Nanobody recognition of a DUF6434 domain-containing protein

The surface that this nanobody covers on its target, a DUF6434 domain-containing protein from Actinomycetes, is built from helices and their adjoining loops. It offers mostly small and medium-sized nonpolar side chains, with exposed backbone available for hydrogen bonding. Every structure and binding outcome described here is computed rather than measured.

Target sequence: MDTGTRETRPPIATVRTGVELRRWYWLRTELAELAGVLGLPRGGSKEQLLERVAAVLDGAPPPAQAPRRAVGAQLEEPVGPGTVIPPGQRCGQVLRRFFTAQIGPHFRFDEHMREFVAHGTGRTFGEAVQHWYRTRDAPAGPIGQQFEYNRFTRAWFTEHPGGSQAECRAAWQRHRARPVDQRPPVRGGGGAQGAR

Starting nanobody sequence: QVKLQESGGGLVQPGGSLRLSCASSVPVSSLIRMGWYRQAPGKQRELVAGIIFNGYANYADSVKGRFTISRDDAKNTVFLQMNSLTTEDTAVYYCNAPDVEGYEFEDYWGQGTQVTVSS

Residues are numbered sequentially along each chain, not by an antibody scheme. At the outset, the binder's CDR1 loop lies over target V37, L38 and G39. CDR2 shares that patch and extends to target R16, V56, L57 and P62, while CDR3 meets target A13 and V37. Each variant is made from, and compared with, the best design so far, called the template.

1. R33F replaces a CDR1 arginine that rests against target L38 and G39 and hydrogen-bonds to the L38 backbone. According to the prediction, the substitution makes the binder worse at holding the target, and it is dropped. Phenylalanine's ring cannot supply that hydrogen bond, but the variant has no reliably modelled position on the target, so the cause remains uncertain.

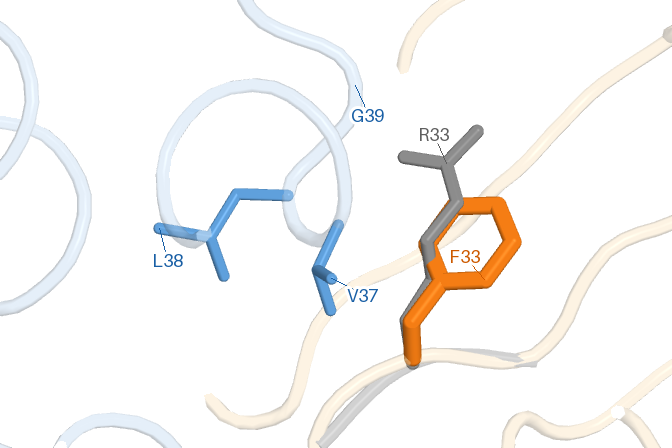
R33F laid onto the template's pose near target V37, L38 and G39, with the old side chain gray, the new one orange and target residues blue. In every panel, a dashed line is a polar contact in that particular model; the text goes by what most predictions agree on, which may be fewer bonds.

2. Y103G removes a CDR3 tyrosine that has no consistent contact with the target. Once it is in the sequence, affinity is expected to be higher, and the variant becomes the template. The glycine has no consistent partner either, so contacts do not explain the gain. Losing a bulky ring and freeing the backbone may let the loop settle more favorably.

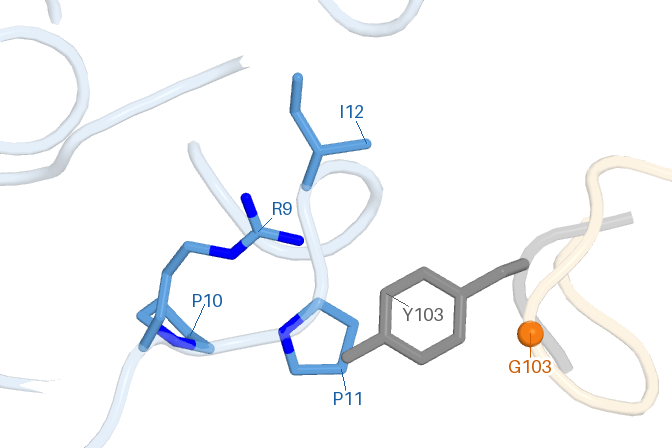
Y103G, shown with target R9, P10, P11 and I12.

3. P98T changes a CDR3 proline that sits against target V37. The computed verdict is a probably better binder, and T98 is carried forward. Threonine keeps the V37 contact, while in CDR2, N58 comes to rest on target G39 and I52 parts from target V56. Releasing proline's constraint on the backbone may allow a small adjustment across the interface.

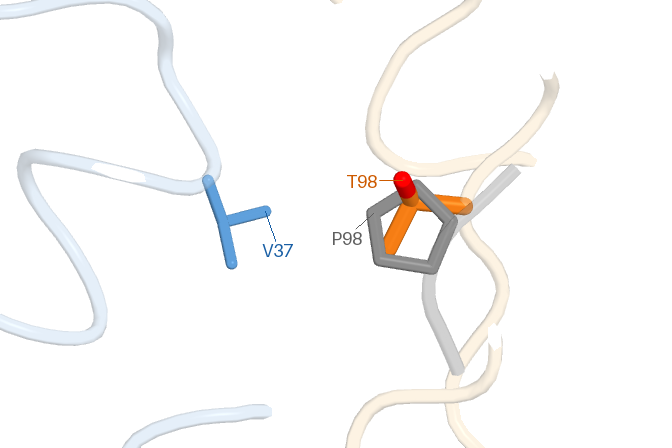
P98T beside target V37.

4. R33F is made in the current template, where the arginine touches target L38 without a hydrogen bond. Upon this substitution, the complex is predicted to form about as readily, and the template stands. The ring covers target V37 and L38. Binder L47, I52 and Y56 gain contacts with target G39, V56 and A60, respectively, while binder Y56 and N58 lose their packing against target L40 and G39. These gains and losses plausibly cancel.

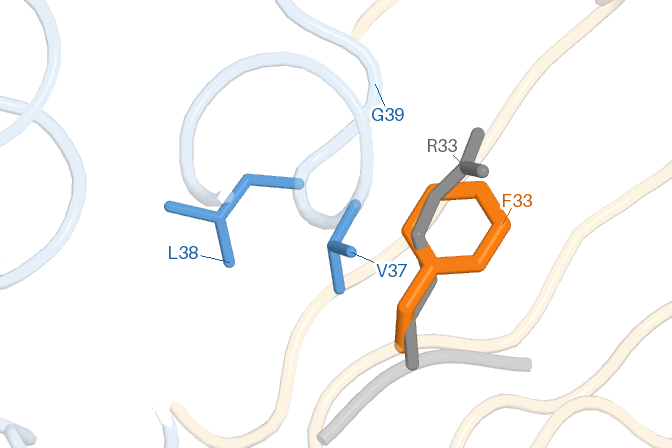
R33F beside target V37, L38 and G39.

5. R33H+A57K+T98I alters all three CDRs: R33 touches target L38, A57 has no regular partner, and T98 touches target V37. The variant's modelled grip is about as tight as before, and none of the substitutions is kept. H33 reaches target V37 and L38, I98 stays on V37, and K57 remains unengaged. The hydrogen bond from binder N58 moves from the backbone of target G39 to that of L38. The patch seems to accept several side-chain shapes, although opposing effects could be hidden in the combination.

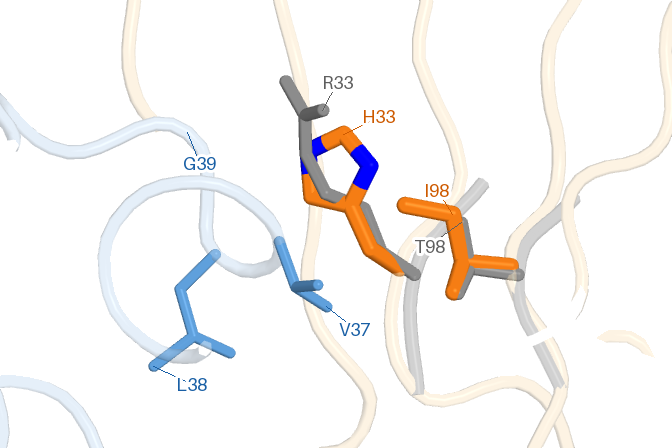
R33H and T98I with target V37, L38 and G39.

6. E101P+E104R+D107S replaces three acidic CDR3 residues, of which only E104 so much as grazes the target, at A13. With these substitutions in the sequence, predicted affinity is higher, and all three enter the template. None of the new residues makes a lasting target contact. The loop's net charge becomes four units more positive and proline restricts its backbone, so electrostatics or loop shape may be responsible. No single substitution can be given the credit.

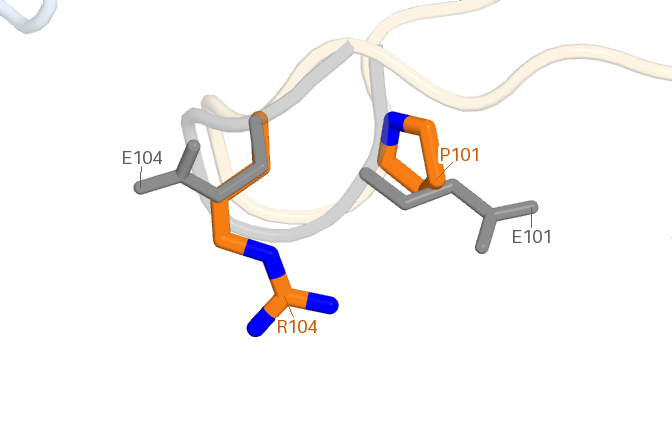
E104R and E101P, with no target residue near enough to be drawn.

7. I32P+Y56I+F105S changes three packing residues. In CDR1, I32 touches target R16, V37 and L38; in CDR2, Y56 touches target L40, V56 and P62; and in CDR3, F105 by now lies against target A13, E33, L34 and V37. The prediction makes this binder far worse at holding the target, and the template is retained. The nanobody shifts on the surface, with P32 keeping only target V37 and I56 meeting target V56 and G59. S105 hydrogen-bonds to target E33 through both side chain and backbone. The new polar bonds apparently fail to repay the lost nonpolar packing, though the damage cannot be divided among the substitutions.

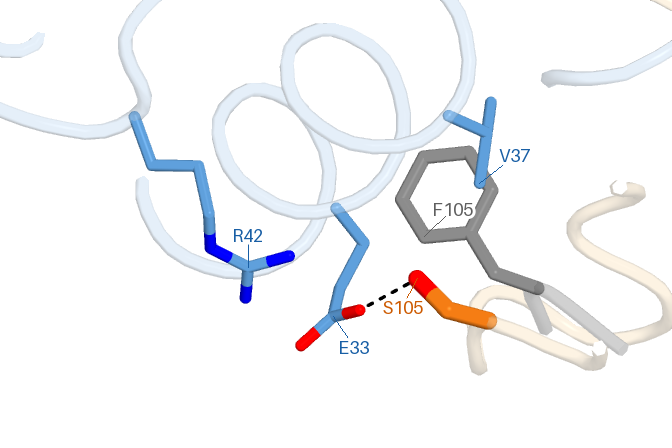
F105S with target E33, V37 and R42, the old binder laid onto the new pose.

8. I32D+I52W+F53Y replaces I32, which touches target R16, V37 and L38, and two CDR2 residues: I52, on target L38, and F53, on target R16 and L57. Upon these substitutions, the complex is expected to form far less readily, and the variant is discarded. No dependable arrangement of the two proteins emerges. A carboxylate is costly to bury against valine and leucine, and tryptophan may crowd target L38, but neither explanation is tested separately, nor is the added hydroxyl of Y53.

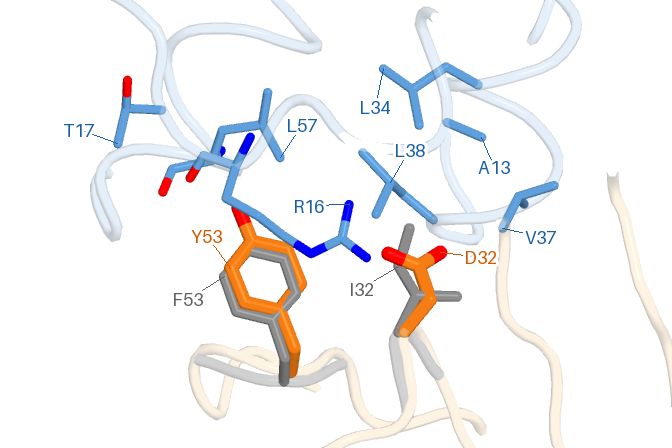
I32D and F53Y laid onto the template's pose, with target A13, R16, T17, L34, V37, L38 and L57.

9. R33F now enters a template whose arginine both touches target L38 and hydrogen-bonds to its backbone. Computation marks it as probably a neutral change, and R33 stays. The ring again covers target V37 and L38, and the binder gains the same outlying contacts as in variant 4, while I32 loses target V37 and Y56 loses target L40. Added packing may offset the missing hydrogen bond. The contrast with variant 1 suggests that the cost of a substitution depends on the rest of the binder.

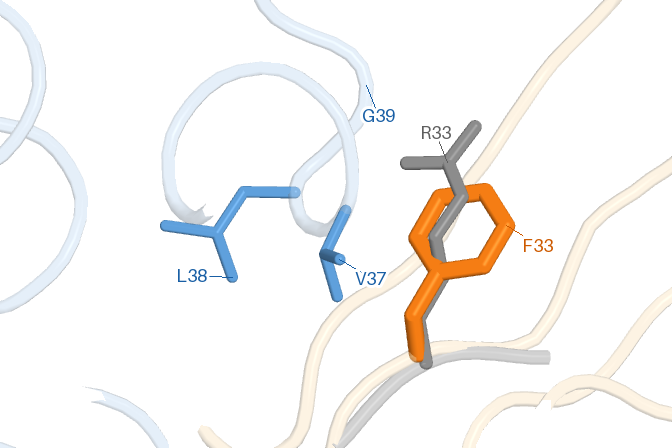
R33F, shown with target V37, L38 and G39.

10. G102E puts an acidic side chain on a CDR3 glycine that has no persistent target contact. The variant's predicted grip is not appreciably tighter or looser, so G102 remains. The glutamate finds no partner and probably stays in solvent. Its tolerance hints that net charge alone does not account for variant 6.

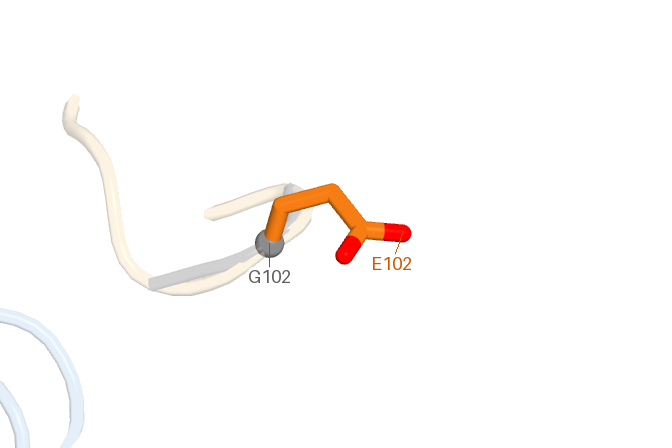
G102E, with no target residue close enough to be shown.

11. N54M+N58L+F105M replaces two CDR2 asparagines that hydrogen-bond to the target backbone, N54 at V56 and L57 and N58 at G39, along with the CDR3 ring that covers target A13, E33, L34 and V37. According to the prediction, the binder becomes far worse at holding the target, and the template is unchanged. The variant cannot be placed with confidence. Methionine and leucine cannot reproduce the amide hydrogen bonds, and a flexible methionine may fill the ring's place poorly. Either loss, or both, could explain the result.

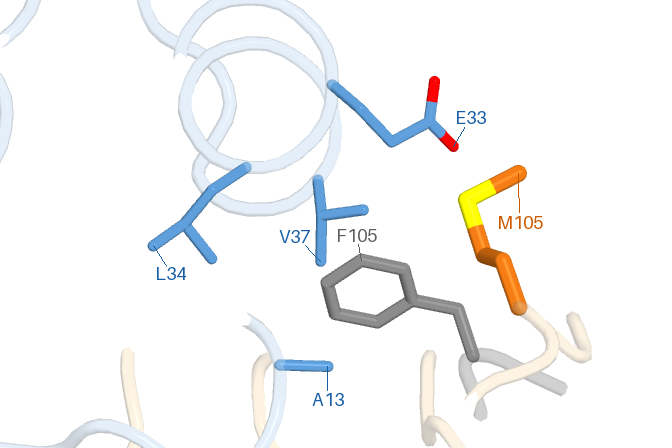
F105M with target A13, E33, L34 and V37.

12. F53Q exchanges the CDR2 ring lying against target R16 and L57 for a polar amide. Once it is in the sequence, affinity is computed to be lower, so F53 is retained. Glutamine hydrogen-bonds to target R16 but gives up the packing on both residues. A bond that must compete with water is probably worth less here than a flat, nonpolar face against arginine and leucine.

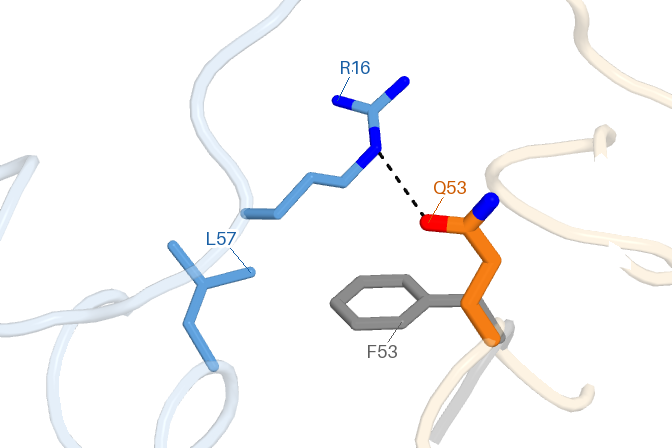
F53Q beside target R16 and L57.

13. A57T enlarges a CDR2 alanine that does not consistently touch the target. The modelled change is probably neutral for binding and is not adopted. Threonine is equally unengaged, as is lysine in variant 5, which suggests that this side chain has little part in recognition.

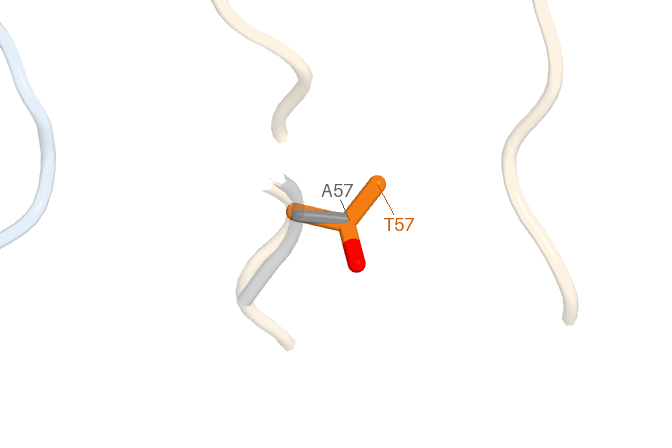
A57T, with no target residue within drawing distance.

14. Y56H places a smaller ring at the CDR2 position that touches target L40, V56 and P62. Upon the substitution, the complex is predicted to form about as readily, and the template keeps its tyrosine. Histidine holds only target V56, and binder R33 loses its packing against target L38. The contacts with target L40 and P62 therefore seem to contribute little.

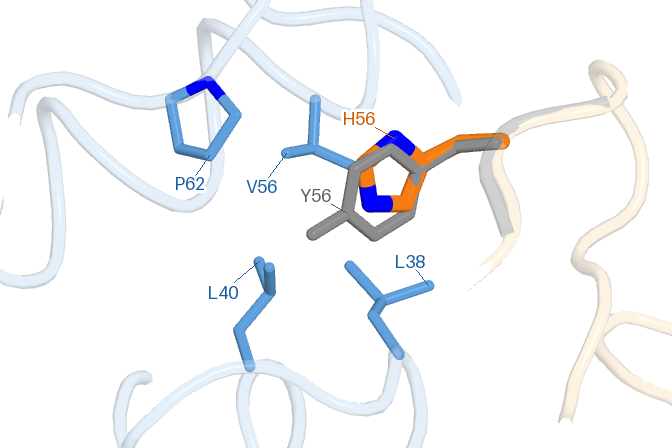
Y56H with target L38, L40, V56 and P62.

15. I32L+G103L+F105Y alters I32, on target R16, V37 and L38; G103, which only brushes target P11, A13 and T14; and F105, on target A13, E33, L34 and V37. The variant's computed grip is much the same as before, and the template stands. L32 keeps target V37 and L38, L103 rests on target P11, and Y105 preserves all four partners of the original ring. In contrast to variants 7, 8 and 11, the substitutions at binder positions 32 and 105 conserve size and character, which probably explains their tolerance.

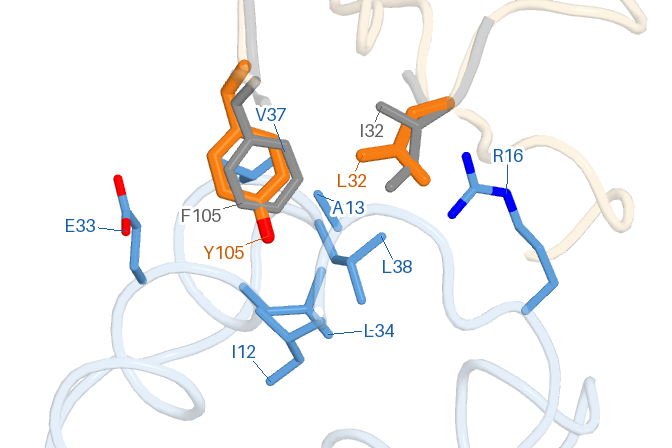
F105Y and I32L with target I12, A13, R16, E33, L34, V37 and L38.

The best design overall is variant 6, which carries P98T+E101P+Y103G+E104R+D107S and is predicted to bind far better than the starting nanobody, with a confidently modelled interface.

Final sequence: QVKLQESGGGLVQPGGSLRLSCASSVPVSSLIRMGWYRQAPGKQRELVAGIIFNGYANYADSVKGRFTISRDDAKNTVFLQMNSLTTEDTAVYYCNATDVPGGRFESYWGQGTQVTVSS

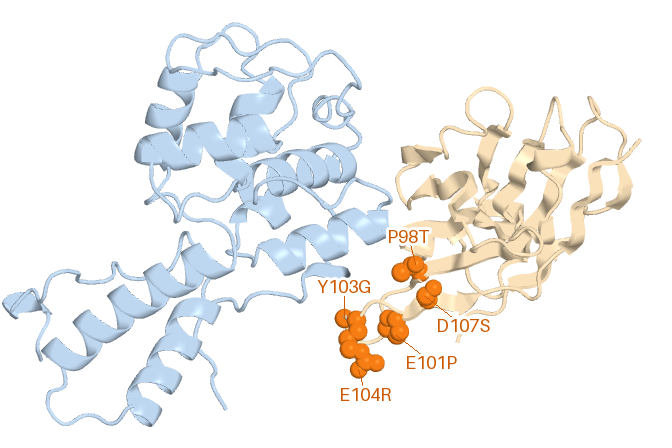
The whole final complex, with the target pale blue, the binder pale orange and the side chains that differ from the start as orange spheres.

For this target, the predictions favor nonpolar cover over V37, L38 and their neighbors, together with hydrogen bonds to exposed backbone. On the binder, that means an aliphatic side chain at 32, an aromatic ring at 105, and phenylalanine at 53 against target R16 and L57. It also suggests keeping I52 on target L38 and the backbone-binding amides of N54 and N58. Of these, only F53 is tested alone; the rest are inferred from contacts and combined substitutions.

Binder position 98 does better with threonine than proline, while 56, 57 and 102 tolerate the alternatives tried singly, as does 33 in the later templates. In CDR3, the predictions also favor glycine over tyrosine at 103 and the set P101, R104 and S107, although none of these grips the target directly. The changes to avoid are trading a packing ring for a small polar group, even one that gains a hydrogen bond, and altering the size or polarity of several central contact residues at once.